# A nanobody for the DUF952 domain-containing protein from Algimonas

Target, a DUF952 domain-containing protein (the sequence may be one domain of it): MPIDPTPTPSEPAFIYKIFSPADWATFQCDGLTHGSVLDQTDGFIHFSTIGQLQGTLDRHYATAAQIVLAEIDRTALNGSELCWESSRGGALFPHLYGSLPRSALRRHWILRPGSDGRYDVSAIG

Starting nanobody, numbered sequentially along the chain: QVQLQESGGGLVQAGGSLRLSCAASGRTSDLDSVGWFRQAPGKEREFVAAIRWIRNHTNYADSVKGRFTISRDNAKNTVYLQMNSLKPEDTAVYYCAAKEIDNVPGPYDYWGQGTQVTVSS

Computed backbone of the complex, before any changes:
């Protein structure tokens, strides 16, 4: 799939990063992050749009006891490093080939799964 | 399904070089990344290097930067690891691994059987 490094102005202003509590603490301490160990293994930081969050959490975080969800101001990121790339199912997801500065952080939530084992992100959107 | 077959391992003196190959077969159009991991006896498996299957972005563990080079040949569905300036601590079983296109960081989905690299002093 081709990289689209210059998304149109209609793209969402906010994108979302799911952190482990440990990675969150490191991000807050350091003032920037290069992503989790797994992000670094992939070579870029993974994000989701608001519409992609529930699916991502259901598919990949079902066993996580707690996460920190970070809302990131996309416009505060280096646009040449942020690429919208296809993922499973063909949808485009934001990938950052660079570091995420704390200055791009807008809000965060500490989330735990409900009794059904699913994270509830309906209040975020 | 994706199958991965490593080759090119062996015994080499410290300071020498080896080139590993990983041939991918099956449904390779779904792959995003192919990489190499290694495991020394009594140690946990560790990341070595990876390359995006669809694009040429590469990344390396700090311990191998400047000595190892990952590359690919899309026509042959093959990924290579050129290992130069080998040290005894590079001794391990090297595994090729592949990850499908996905929207999150996560474990690699497919693994080869491994190839032994032994670096003698």

The structures and outcomes below are all computed by a structural model, not measured, so read them as likely but untested.

## Trial 1: D32->I + N59->G + E100->P

Q: Take the starting nanobody as the working design and make three changes, D32->I + N59->G + E100->P. Pick the right word for the variant's predicted binding: stronger or weaker?

A: Weaker, according to the model, so the starting nanobody remains the working design. D32 sits in the binder's CDR1, N59 in CDR2 and E100 in CDR3. The changes turn an acid into a greasy side chain, strip away a polar amide, and swap a second acid for proline. The model cannot place either version on the target with confidence, so there are no contacts to explain the drop. Losing polar groups at all three sites may play a part, but the trial cannot say which change matters.

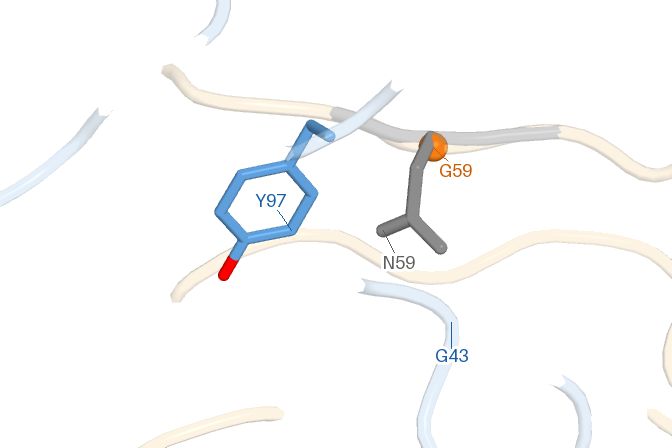
N59->G with the old side chain in gray, the new one in orange and target residues G43 and Y97 in blue, the old binder being laid onto the new pose. In every panel, a dashed line is a polar contact in that particular model; the text goes by what most predictions agree on, which may be fewer bonds.

## Trial 2: N59->F

Q: Does the binder bind the target better with N59->F?

A: No, worse, by prediction, and the change is not kept. Residue 59 is in CDR2. Asparagine is fairly small and can form hydrogen bonds through its side chain; phenylalanine is a bulky aromatic that cannot. Neither version has a reliable pose, so the contacts are silent here. The lost hydrogen-bonding ability is a plausible cause, and glycine, part of the previous trial, lacks it too.

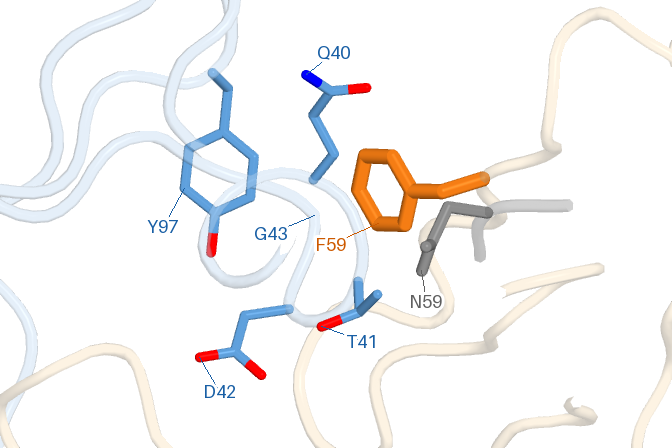
Close-up of N59->F with target residues Q40, T41, D42, G43 and Y97.

## Trial 3: H57->Y

Q: Consider H57->Y. Does it raise, lower, or preserve predicted binding to the target?

A: It lowers it, so the working design is unchanged. H57 is another CDR2 residue of the binder. Both side chains are aromatic rings with some polar character, but tyrosine is larger and carries a hydroxyl. That extra size may be hard to accommodate. This is only an inference, because the model offers no dependable pose before or after the change.

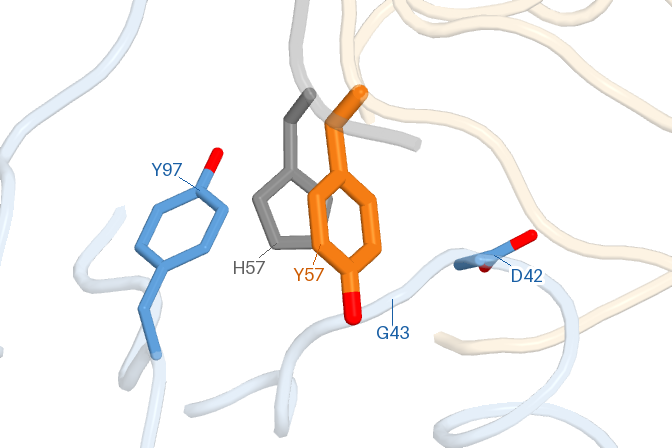
Close-up of H57->Y with target residues D42, G43 and Y97.

## Trial 4: R52->K + N103->I + Y108->F

Q: I'm tempted to drop R52->K + N103->I + Y108->F from the panel. Would that mean missing a better binder?

A: No, drop it; binding is predicted to decline. R52 is in CDR2, while N103 and Y108 are in CDR3. Lysine keeps arginine's positive charge, isoleucine replaces a polar amide with a greasy branch, and phenylalanine keeps tyrosine's ring but loses its hydroxyl. Two of the three changes therefore remove a polar group, which may be costly. With no trustworthy pose on either side, the blame cannot be divided among them.

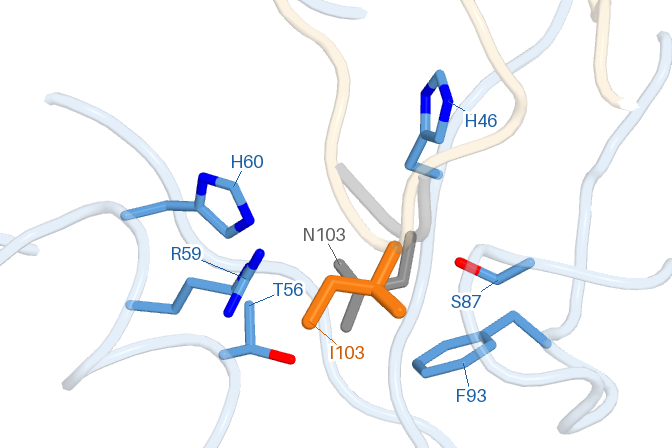
Close-up of N103->I with target residues H46, T56, R59, H60, S87 and F93.

## Trial 5: R55->F + V104->I + P105->F

Q: If R55->F + V104->I + P105->F were made, would binding to the target suffer?

A: Yes, the model expects binding to suffer, and the working design stays as it was. R55 belongs to CDR2, V104 and P105 to CDR3. The first change gives up a positive charge for an aromatic ring, the second makes a greasy side chain slightly larger, and the third puts a bulky ring where a compact proline was. Lost charge or added bulk could each be responsible. The pose is uncertain in both versions, so the contacts cannot decide between them.

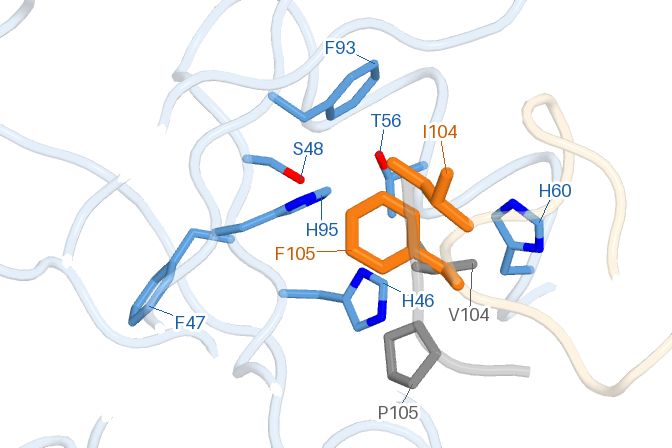
Close-up of P105->F and V104->I with target residues H46, F47, S48, T56, H60, F93 and H95.

## Trial 6: D32->Y

Q: Pick the right word for the D32->Y variant's predicted binding: stronger or weaker?

A: Weaker, so D32 stays. This CDR1 position of the binder changes from a small, negatively charged side chain to a large, neutral aromatic one. The acid's charge may be useful here; D32->I, tried earlier alongside other changes, removed it as well. The model still gives no firm pose for either version, so no particular target residue can be named as the partner.

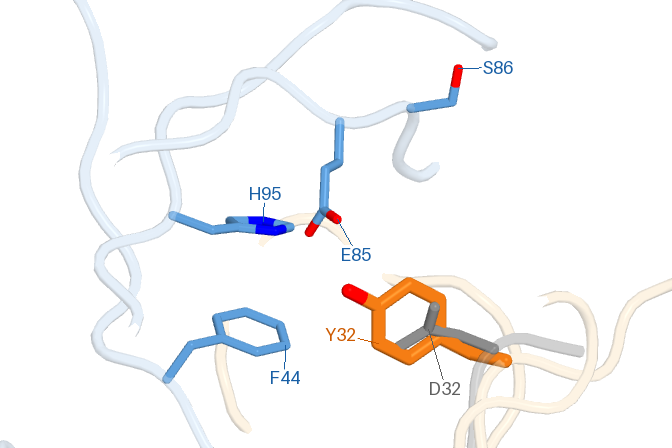
Close-up of D32->Y with target residues F44, E85, S86 and H95.

## Trial 7: Y108->L

Q: Does the binder bind the target better with Y108->L?

A: No, worse, in the model's estimate, and Y108 is retained. Leucine takes away both the aromatic ring and the polar hydroxyl from this CDR3 position. The hydroxyl is one candidate for what is missed, since Y108->F, tested earlier in a group, lacked it too. No contacts can be read with confidence before or after, so the reason stays open.

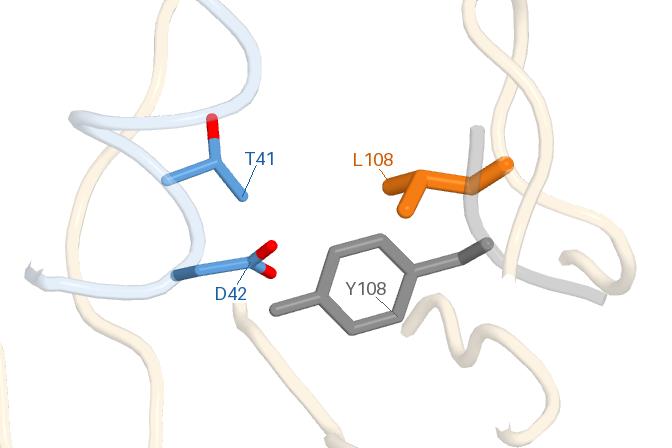
Close-up of Y108->L with target residues T41 and D42.

## Trial 8: R52->F

Q: Consider R52->F. Does it raise, lower, or preserve predicted binding to the target?

A: It raises it, and this variant becomes the working design. At this CDR2 position a long, positively charged side chain gives way to a flat aromatic one. The earlier design had no pose to rely on; now F52 is modelled resting against the target's D42 and F44. An aromatic side chain is a natural companion for another aromatic such as F44, which probably helps.

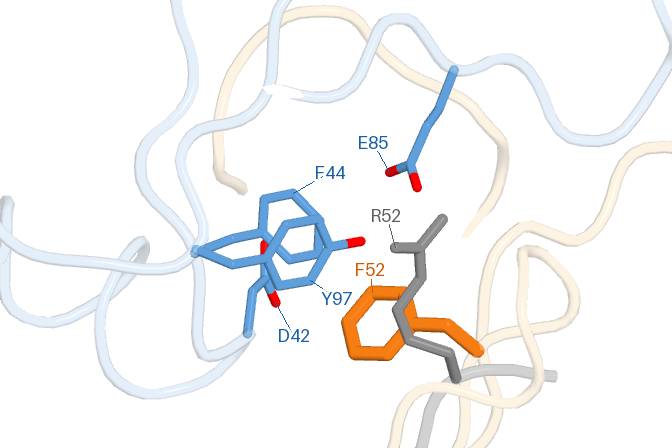
Close-up of R52->F with target residues D42, F44, E85 and Y97.

## Trial 9: Y108->M

Q: I'm tempted to drop Y108->M from the panel. Would that mean missing a better binder?

A: No, drop it; binding is predicted to decline by a wide margin. In the working design, Y108 in CDR3 only grazes the target's D42. With methionine, a flexible side chain with neither ring nor hydroxyl, the model loses its confident placement of this residue altogether. So slight a contact does not explain so large a loss, and the cause remains unclear.

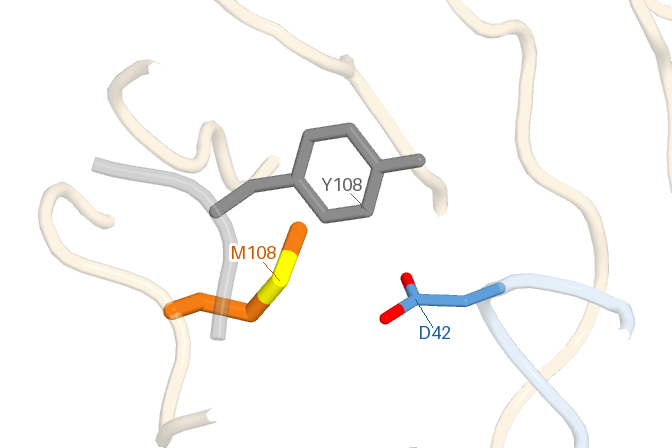
Close-up of Y108->M with target residue D42.

## Trial 10: P105->N

Q: If P105->N were made, would binding to the target suffer?

A: Yes, badly, according to the prediction, and P105 stays in the working design. This CDR3 proline lies against the target's L38, D39 and H46. Once it becomes asparagine, those contacts can no longer be placed with confidence. A polar amide may be a poor neighbor for greasy L38, where proline's nonpolar ring fits more easily.

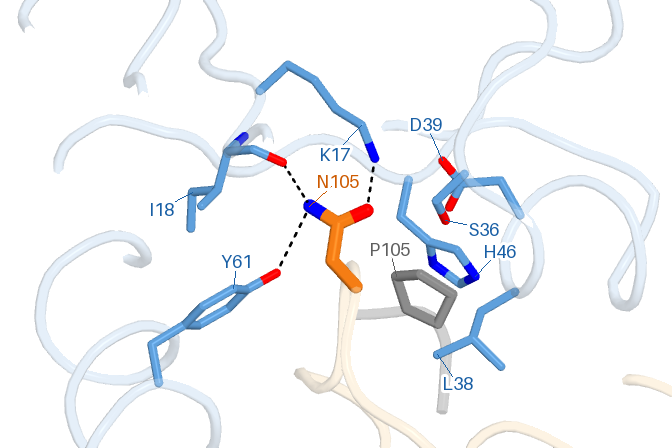
Close-up of P105->N with target residues K17, I18, S36, L38, D39, H46 and Y61.

## Trial 11: F52->M

Q: Pick the right word for the F52->M variant's predicted binding: stronger or weaker?

A: Weaker, and by a large margin, so F52 is kept. In CDR2, phenylalanine covers the target's D42 and F44; with methionine, the model no longer finds a reliable pose. Both side chains are nonpolar, but only phenylalanine has a ring. That suggests aromatic character matters here, and not greasiness alone.

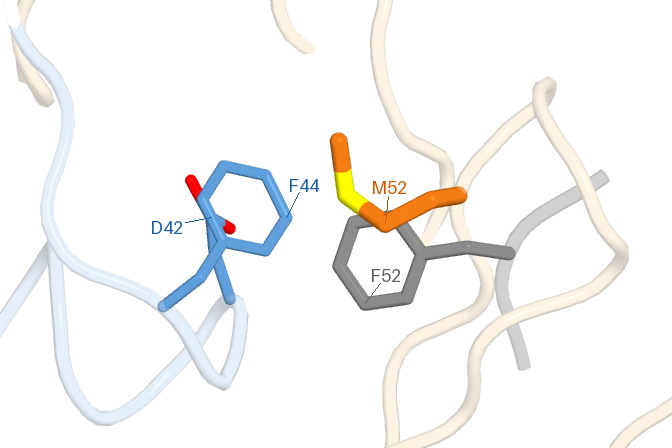
Close-up of F52->M with target residues D42 and F44.

## Trial 12: F52->Y

Q: Does the binder bind the target better with F52->Y?

A: No, worse, by prediction, and F52 remains in the working design. Tyrosine keeps the ring and its contact with the target's F44, but the contact with D42 disappears. Elsewhere, the binder's N103 gains a hydrogen bond to the target's S48, and V104 now touches Y61. These gains evidently do not make up the difference in the model. The added polar hydroxyl may suit this spot less well than a plain ring.

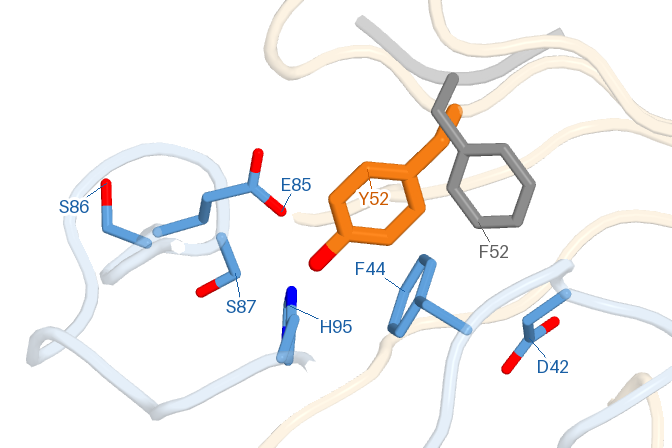
Close-up of F52->Y with target residues D42, F44, E85, S86, S87 and H95.

## Trial 13: G106->S

Q: Consider G106->S. Does it raise, lower, or preserve predicted binding to the target?

A: It raises it, by a large margin, and the variant becomes the working design. Serine gives this CDR3 position a small polar side chain, yet its touch on the target's L38 is as light as glycine's was. The visible gains lie elsewhere in the binder: the D32 side chain meets S87 and hydrogen-bonds to the backbone of R88, and W53 in CDR2 also lies against R88. These may account for part of the improvement, but how serine brings them about is not evident.

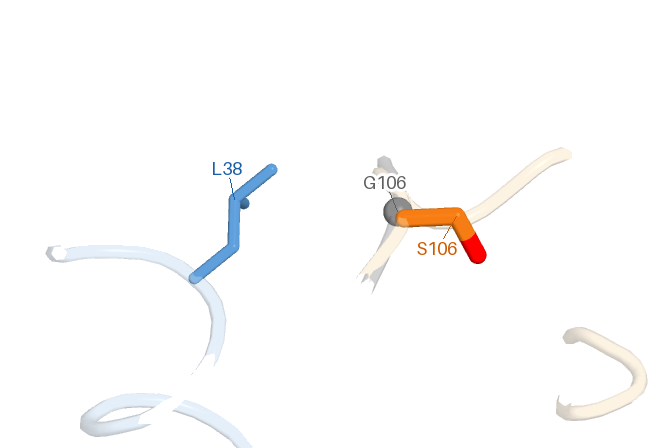
Close-up of G106->S with target residue L38.

## Trial 14: D102->E + V104->E + P105->G

Q: I'm tempted to drop D102->E + V104->E + P105->G from the panel. Would that mean missing a better binder?

A: Yes, keep it; it is predicted to bind better, and it becomes the working design. All three changes are in CDR3. E102 keeps D102's salt bridge with the target's R59 and its contact and hydrogen bond with H60, and adds a salt bridge with R88. E104 still covers H60 and Y61, as V104 did, and gains contact with T56, a hydrogen bond to Y61 and a salt bridge with K17, though its charge sits close to D39, also negative.

G105 gives up proline's contacts with L38, D39 and H46, but its backbone hydrogen-bonds to H46. The binder's N103 also gains a hydrogen bond to H60. In exchange, the backbones of S29 and L31 lose hydrogen bonds to R88, and D32 leaves S87. More negative charge facing basic target residues probably helps, but the three changes came together and their shares are unknown.

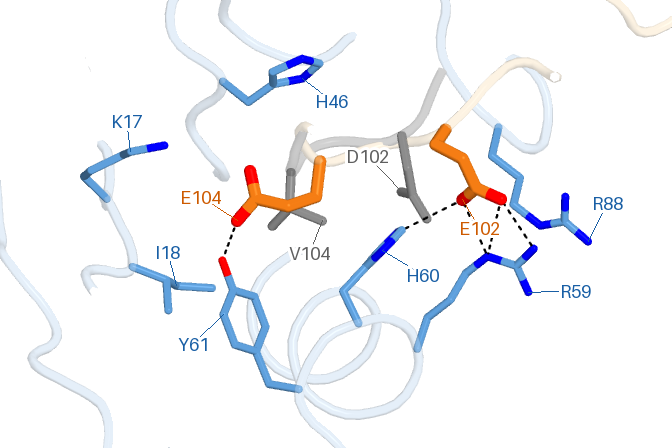
Close-up of V104->E and D102->E with target residues K17, I18, H46, R59, H60, Y61 and R88.

## Trial 15: A50->S

Q: If A50->S were made, would binding to the target suffer?

A: Yes, the model expects it to suffer, so A50 stays. Alanine at this CDR2 position makes no steady contact with the target, whereas the serine side chain hydrogen-bonds to the backbone of T41. At the same time, the binder's N59 loses its contact with D42, and E102 loses its salt bridge with R88. One new hydrogen bond may not repay those losses.

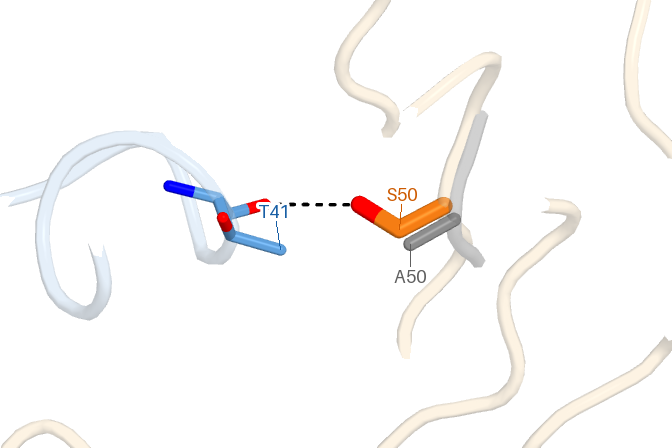
Close-up of A50->S with target residue T41.

## The best design

The best design is the one from trial 14. It carries R52->F + D102->E + V104->E + P105->G + G106->S, and it is predicted to bind far better than the starting nanobody, with a confident interface.

Final sequence: QVQLQESGGGLVQAGGSLRLSCAASGRTSDLDSVGWFRQAPGKEREFVAAIFWIRNHTNYADSVKGRFTISRDNAKNTVYLQMNSLKPEDTAVYYCAAKEIENEGSPYDYWGQGTQVTVSS

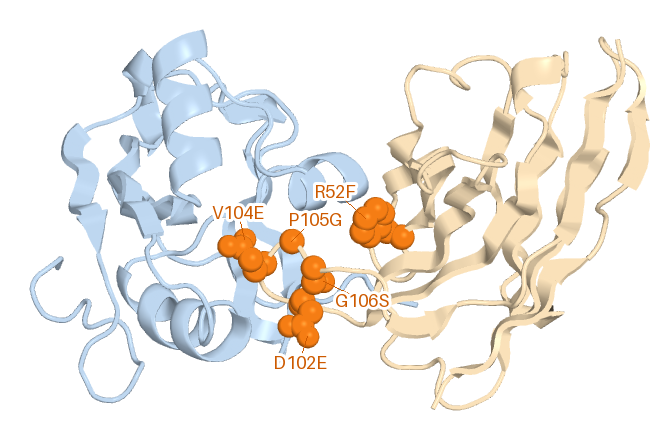
The whole final complex, with the target in pale blue, the binder in pale orange and the side chains that differ from the start as orange spheres.

## What this target wants from a binder

Q: What do the predictions favor in a binder for this target?

A: In CDR2, they favor a plain aromatic at position 52, against the target's F44 and D42. Phenylalanine outranks arginine, methionine and tyrosine there. Nearby, N59 hydrogen-bonds through its side chain to the backbone of Q40 and T41, so a small polar side chain looks best; phenylalanine does worse. H57 hydrogen-bonds to the backbone of D42 and touches G43, F44 and Y97, and the larger tyrosine is disfavored. R55 pairs with E85, though its replacement was tested only in a group.

In CDR3, the predictions favor acids facing the target's basic patch: E102 toward R59 and R88, and E104 toward K17. Both arrived together with G105, so none can claim the gain alone. K99 forms a salt bridge with D42 but was never varied. Serine is strongly favored over glycine at 106, for reasons the contacts only partly show.

What to avoid is clearest at three places: asparagine in place of proline at 105, leucine or methionine in place of Y108, and a nonaromatic side chain at 52. D32 is also better left alone than changed to tyrosine, although it has no listed contact in the final interface. Finally, an added hydrogen bond is no guarantee of a gain, as A50->S shows: check what the rest of the interface gives up for it.